# Nanobody substitutions against DNA polymerase III subunit chi

Target, DNA polymerase III subunit chi from Oceanospirillales: MTRIDFHILSCTGFNEAAHYVCRLTEKAWAAGHSVLIYCDEDWLQGLDEHLWSFRPDAFVPHHPLSDGETRVNLTCSEDCGGHHDVLISLAHQQPPHFSRFNRLIEVVFEAPELKAAKRAHYRFYQERGYPLQNQRV

Starting nanobody, numbered sequentially rather than by an antibody scheme: QVQLVESGGGLVQAGGSLRLSCAASGYTVNDYTHGWYRQAPGKERELVAGILSYTTRTYYADSVKGRFTISRDNAKNTVYLQMNSLKPEDTAVYYCAAVGDTKDTRMYWGQGTQVTVSS

The predicted pose of the binder on its target:
């Protein structure tokens, strides 16, 4: 059953949240995991660029899933490719097909519409009995 | 044993061109994602260009887009950085880096090659 974690950031903007998603992705990738990042369409390019350069020594191979499958992909669509390990969601929409994954990380920052969306995601998972944890980061 | 050896650095006038080479041994370059990093004195190291394993998908920093081109020659097991329209602010030590797209997540670095662009 998918383990679901909510990571609650104190930042108010996309750039700081993107940096956090990049650090989280690097950690999972370095530990040998495959990672799919699900995000709003408007955020895809920003996340893609952040992931190349979020730290001076960062080097996480990645690209949009539409360009082919690799260990780290980004998507704004329902397509998950062959990913089934770690799903990171920085999106207003609840990630489709999340139950195919070993772990889902829902990332939320201080933006009213995103917080409302993530609360609805949380209630959905809670009502269905998924293992849930929260942490402030 | 994985090794990366950069060459092709030197002194060049502004507006000139250089091609850096990254000769790889101990692995097949197509199996690894490569990047060119640079570090100017007193500044943090930055990724200027990347090329993904198995594909021709590339990345370029905004400061070099349209001037620099990264490429891979599988027959020579070598990665290149073609640097055109060089500016004094491109002066740095340039490093080749590699990481596998499989279970090998270690990042391998070359020794660096100095590029100096005079005005």
């Amino acid at each position: 059953m998918t383990r679901i974690d909510f990571h609650i950031l104190s930042c108010t903007g996309f750039n700081e949240a993107a940096h956090y998603v990049c650090r989280l992705t690097e950690k999972a990738w370095a530990a040998g995991h495959s990672v799919l990042i699900y995000c709003d369409e408007d955020w895809l390019q920003g996340l893609d660029e952040h992931l190349w350069s979020f730290r001076p020594d960062a080097f996480v191979p990645h690209h949009p899933l539409s360009d082919g499958e690799t260990r780290v992909n980004l998507t704004c669509s329902e397509d998950c490719g062959g990913h089934h390990d770690v799903l990171i969601s920085l999106a207003h929409q609840q990630p489709p097909h999340f139950s195919r994954f070993n772990r889902l990380i829902e990332v939320v920052f201080e933006a009213p519409e995103l917080k409302a969306a993530k609360r609805a995601h949380y209630r959905f998972y809670q009502e269905r009995g998924y293992p849930l944890q929260n942490q402030r980061v | 044993q994985v090794q990366l050896v950069e060459s092709g650095g030197g002194l060049v006038q502004a507006g000139g061109s250089l091609r850096l080479s990254c000769a790889a041994s101990g692995y097949t370059v197509n199996d690894y994602t490569h990047g060119w990093y640079r570090q100017a004195p007193g500044k943090e190291r930055e990724l200027v260009a990347g090329i993904l394993s198995y594909t021709t998908r590339t990345y370029y920093a905004d400061s070099v887009k349209g001037r620099f081109t990264i490429s891979r020659d599988n027959a020579k097991n070598t990665v290149y950085l073609q640097m055109n329209s060089l500016k004094p602010e491109d002066t740095a030590v340039y490093y080749c880096a590699a990481v596998g797209d499989t279970k090998d997540t270690r990042m391998y670095w070359g020794q660096g090659t100095q590029v100096t662009v005079s005005s």

All structures and binding changes here are computed predictions, not measurements.

## Trial 1

Q: With the starting nanobody as the baseline, is Ala97Trp a predicted upgrade or downgrade for binding?

A: A downgrade. Binder Ala97, in CDR3, only grazes target Phe59. With tryptophan there, the complex cannot be modelled reliably, perhaps because the large ring does not fit.

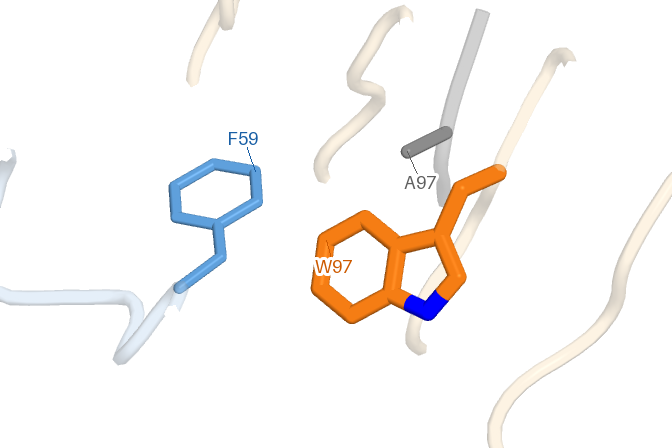
Ala97Trp beside target Phe59, with the old side chain gray, the new one orange and target residues blue. Dashes in these pictures mark polar contacts in a single prediction; some don't hold up in repeat predictions, and the text doesn't count them.

## Trial 2

Q: Is Leu52Phe predicted to bind better than the baseline, worse, or the same?

A: Worse. Binder Leu52, in CDR2, lies against target Trp52, Pro61, His62 and His63. The variant's placement is uncertain, but a larger, stiffer side chain may crowd these rings.

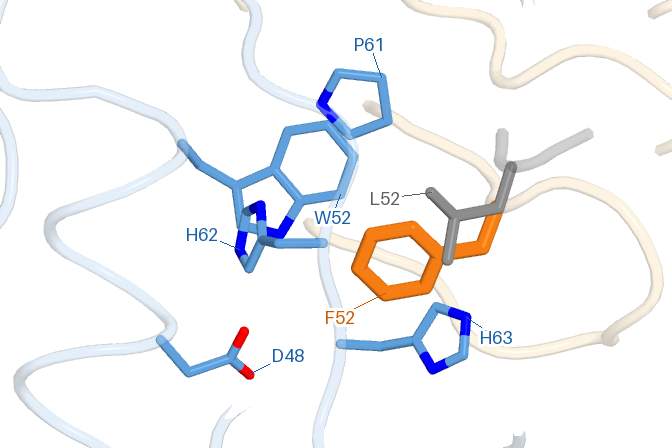
Leu52Phe with target Trp52, Pro61, His62 and His63.

## Trial 3

Q: Is Tyr59Asp expected to improve, impair or maintain binding?

A: It likely impairs it. Binder Tyr59, in CDR2, rests on target Trp52. The variant has no dependable binding geometry, and a short, charged aspartate is probably a poor partner for that aromatic surface.

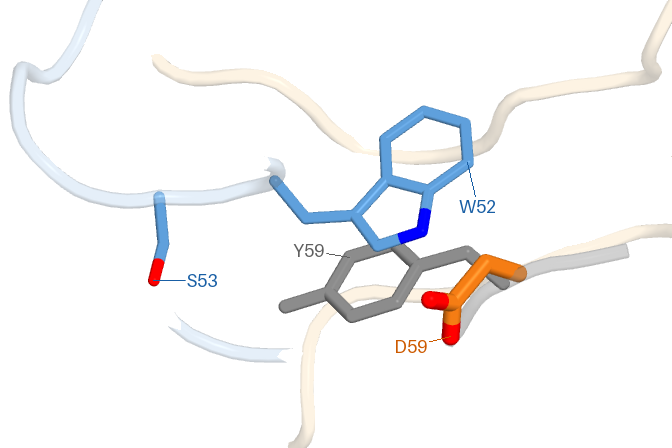
Tyr59Asp with target Trp52 and Ser53.

## Trial 4

Q: Is the predicted effect of Tyr59Phe on affinity positive, negative or null?

A: Negative. Phenylalanine keeps the ring that meets target Trp52, yet the variant finds no clear position on the target. This suggests that the tyrosine hydroxyl matters, although the baseline's contacts do not show why.

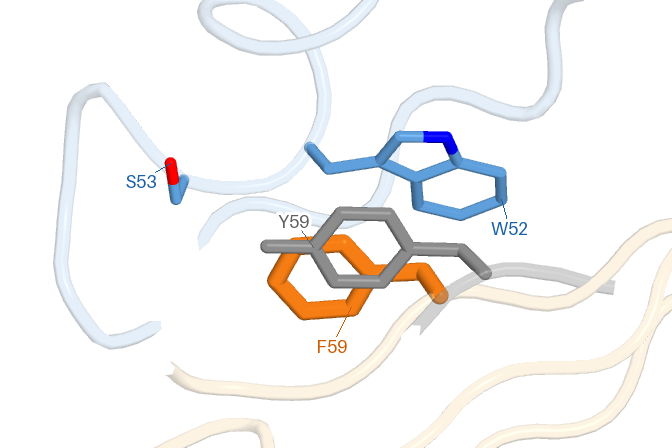
Tyr59Phe with target Trp52 and Ser53.

## Trial 5

Q: For modelled binding, is Tyr59Pro an upgrade or a downgrade?

A: A downgrade, with no trustworthy model of the complex. Proline removes the side chain that covers target Trp52, and it may also distort the binder's backbone.

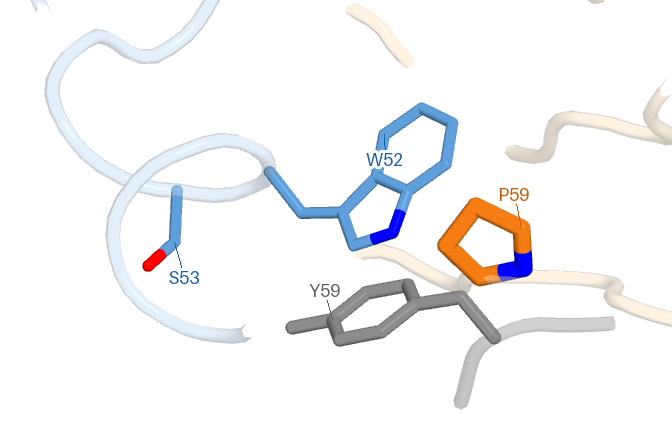
Tyr59Pro with target Trp52 and Ser53.

## Trial 6

Q: Does Val99Tyr make predicted binding better, worse or the same?

A: Worse. Binder Val99, in CDR3, nestles against target Trp29, Phe59 and Pro61. How the variant would sit is unclear, but a broad, rigid ring may be the wrong shape for this spot.

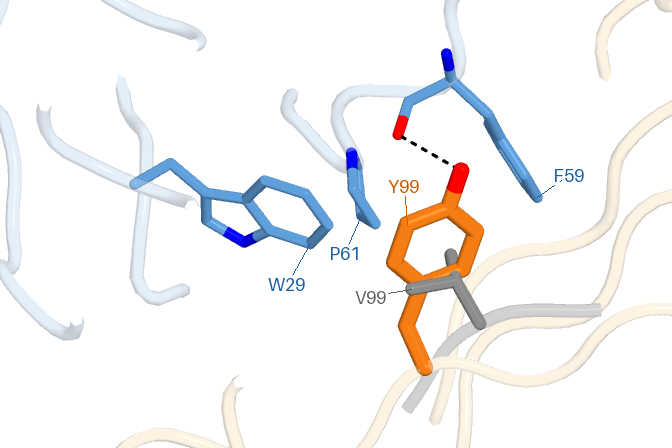
Val99Tyr with target Trp29, Phe59 and Pro61.

## Trial 7

Q: Should we expect Tyr59Glu to improve, impair or maintain binding?

A: It likely impairs it, and the binding arrangement is left in doubt. Glutamate reaches farther than aspartate but still offers target Trp52 a charge in place of a flat ring.

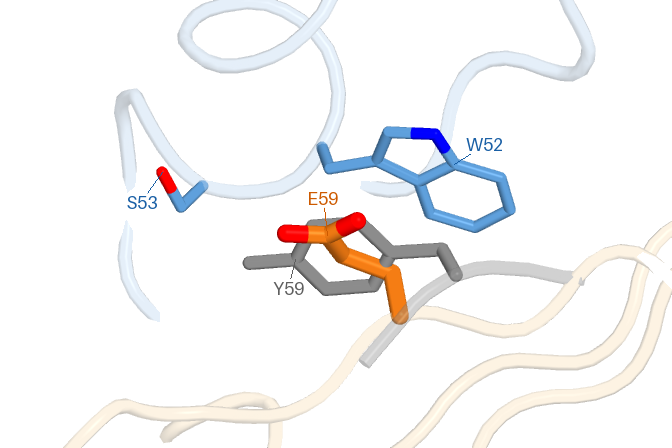
Tyr59Glu with target Trp52 and Ser53.

## Trial 8

Q: Is the computed effect of Tyr59Asn on affinity positive, negative or null?

A: Negative, again without a reliable placement. Asparagine is polar and uncharged, so avoiding a charge is not enough. Beside target Trp52, the binder seems to need tyrosine's ring and hydroxyl together.

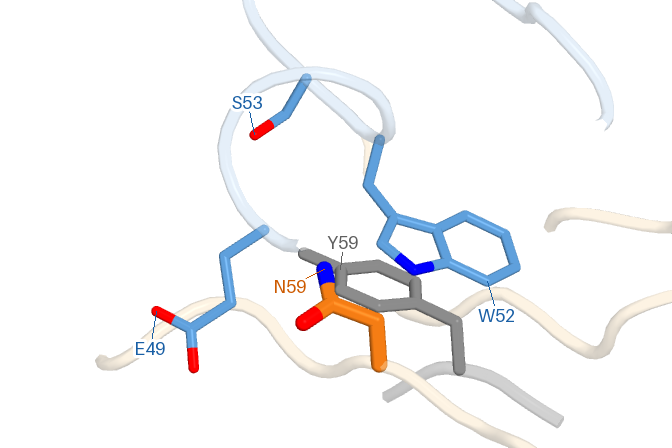
Tyr59Asn with target Glu49, Trp52 and Ser53.

## Trial 9

Q: Is Thr105His an upgrade or a downgrade for predicted binding?

A: A downgrade. Binder Thr105, in CDR3, touches target Trp29 and Ala30. The histidine variant yields no convincing complex, possibly because this site suits a compact side chain.

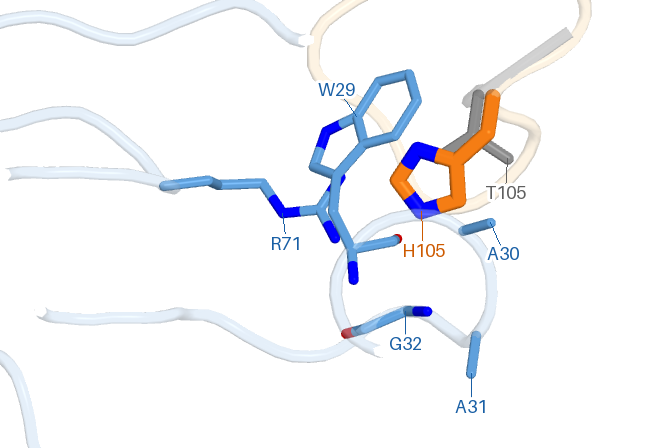
Thr105His with target Trp29, Ala30 and Arg71.

## Trial 10

Q: Is modelled binding better, worse or the same with Thr102Lys?

A: Better, and this variant becomes the baseline. Binder position 102, in CDR3, hydrogen-bonds to target Arg71 through its backbone both before and after, so the side chain can change without breaking that link.

Elsewhere, binder Thr33 gains contact with target Trp52, and binder Met107 with target Ala58. Binder Leu52 leaves target Pro61, and binder Arg57 leaves target His63. The lysine side chain adds no contact of its own, so the benefit has no obvious explanation.

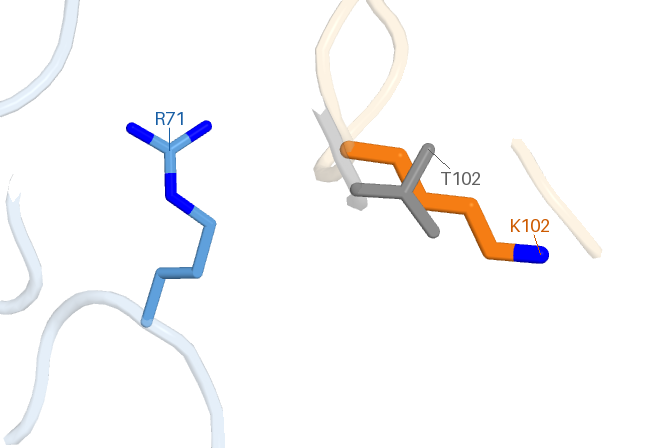
Thr102Lys with target Arg71.

## Trial 11

Q: Is Leu52Ala expected to improve, impair or maintain binding?

A: It likely improves it, by a large margin, and joins Thr102Lys in the baseline. Binder Leu52 touches target Trp52, His62 and His63, whereas alanine reaches only His63. Binder Arg57 gains a hydrogen bond to the backbone of target His62, while binder Asp101 loses one to target Thr70.

With phenylalanine worse and alanine far better, a reasonable inference is that less bulk here lets CDR2 settle against the target.

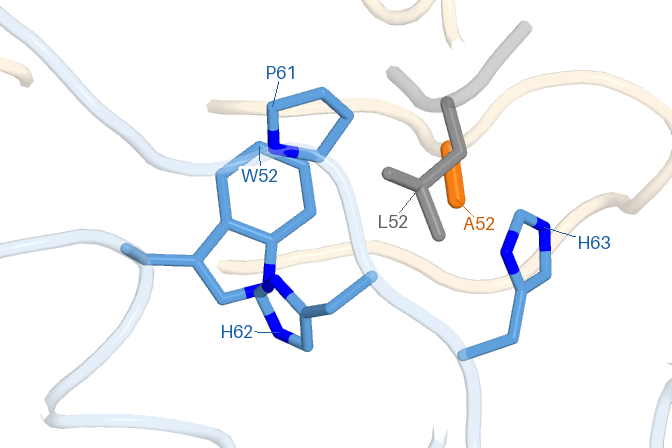
Leu52Ala with target Trp52, Pro61, His62 and His63.

## Trial 12

Q: Does Gly35Asp have a positive, negative or null effect on predicted affinity?

A: Strongly negative. Binder Gly35, at the end of CDR1, just brushes target Phe59. The variant cannot be placed with confidence. Aspartate probably forces both bulk and an unpaired charge into a tight, nonpolar space.

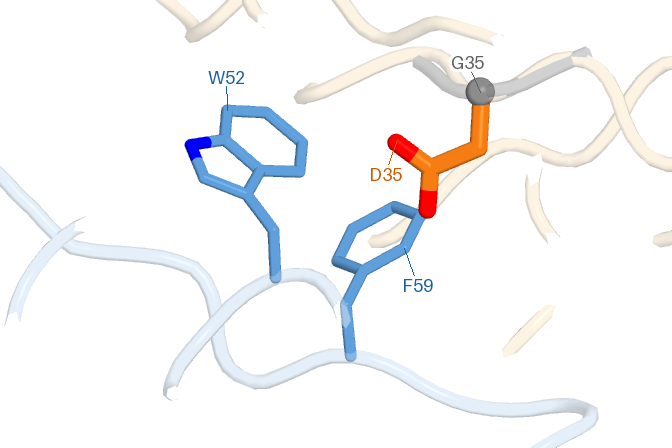
Gly35Asp, laid onto the earlier design's pose, with target Trp52 and Phe59.

## Trial 13

Q: In predicted binding, is Arg57Gly an upgrade or a downgrade?

A: A downgrade. Binder Arg57, in CDR2, forms salt bridges with target Asp48 and Asp67, hydrogen-bonds to the backbone of target His62, and lies against that residue and target Pro64. Glycine keeps no lasting contact.

Binder Thr55 picks up target His63 and Asp67, and binder Thr33 picks up target Pro61, but other links go, including the backbone hydrogen bond from binder Ser53 to target His63. The new packing apparently cannot replace a positive charge paired with two acids.

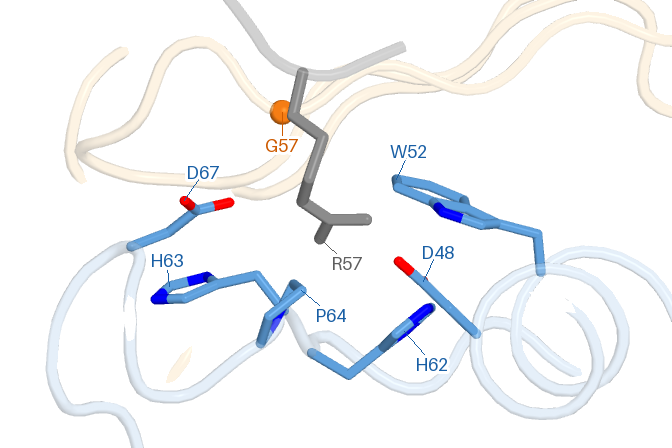
Arg57Gly with target Asp48, His62, Pro64 and Asp67.

## Trial 14

Q: Is Thr105Met expected to bind better than the baseline, worse, or the same?

A: Far worse. Binder Thr105 now touches only target Trp29. Methionine keeps that contact and also reaches target Arg71, and binder Ala52 gains contact with target Trp52. However, two hydrogen bonds disappear: binder Lys102 to target Arg71, and binder Arg57 to target His62. Binder Tyr37 also leaves target Asp57.

As with histidine, the extra size may be the problem, here seemingly disturbing the neighbouring hydrogen bond to target Arg71.

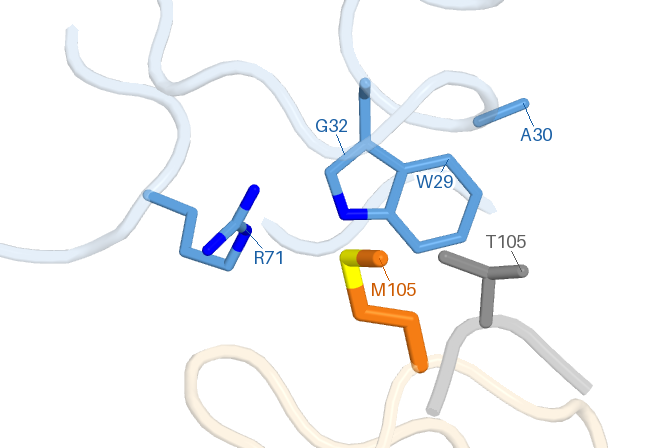
Thr105Met with target Trp29, Ala30 and Arg71.

## Trial 15

Q: Is Val99Arg predicted to improve, impair or maintain binding?

A: It likely improves it, and the substitution is kept. Binder Arg99 preserves valine's contacts with target Trp29, Phe59 and Pro61. It adds a salt bridge to target Glu26 and a hydrogen bond to the backbone of target Phe59, though it also approaches the like charge of target Arg55.

Binder Asp101 gains a hydrogen bond to target Trp29 and contact with target Arg71. Binder Thr33 meets target Pro61, while binder Ala52 loses target His63. Unlike tyrosine's rigid ring, arginine's flexible chain can probably slip along the nonpolar surface and deliver its charge to an acid.

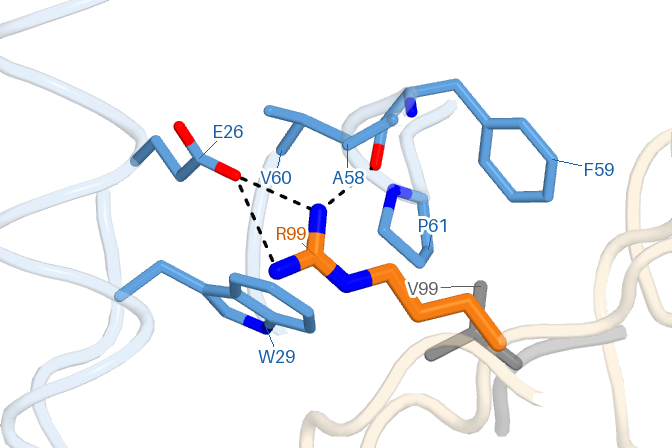
Val99Arg with target Glu26, Trp29, Phe59 and Pro61.

## The resulting design

The best design carries Leu52Ala + Val99Arg + Thr102Lys. It is predicted to bind far better than the starting nanobody, and its interface is modelled with confidence.

Final sequence: QVQLVESGGGLVQAGGSLRLSCAASGYTVNDYTHGWYRQAPGKERELVAGIASYTTRTYYADSVKGRFTISRDNAKNTVYLQMNSLKPEDTAVYYCAARGDKKDTRMYWGQGTQVTVSS

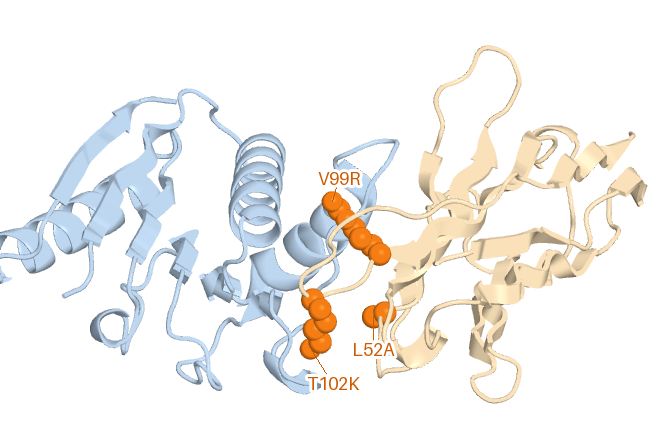
The final complex, with the target pale blue, the binder pale orange and the side chains that differ from the start as orange spheres.

## What this target wants from a binder

The predictions favor covering the target's exposed rings. Binder Thr33, Tyr37, Arg99 and Met107 surround target Phe59, while binder Thr33, Leu47 and Tyr59 meet target Trp52. At binder position 59, tyrosine outperforms every replacement tried, even phenylalanine.

They also favor long, positive side chains that reach the target's acids: binder Arg57 for target Asp48 and Asp67, and binder Arg99 for target Glu26. Backbone hydrogen bonds complete the interface, from binder Ser53 to target His63 and from binder position 102, where lysine is preferred to threonine, to target Arg71.

Small residues are favored at several other binder positions: glycine at 35, alanine at 52 and 97, and threonine at 105. The changes to avoid, on these predictions, are added bulk at those sites, an acid at binder position 35, a tyrosine ring at 99, and the loss of binder Arg57 or Tyr59.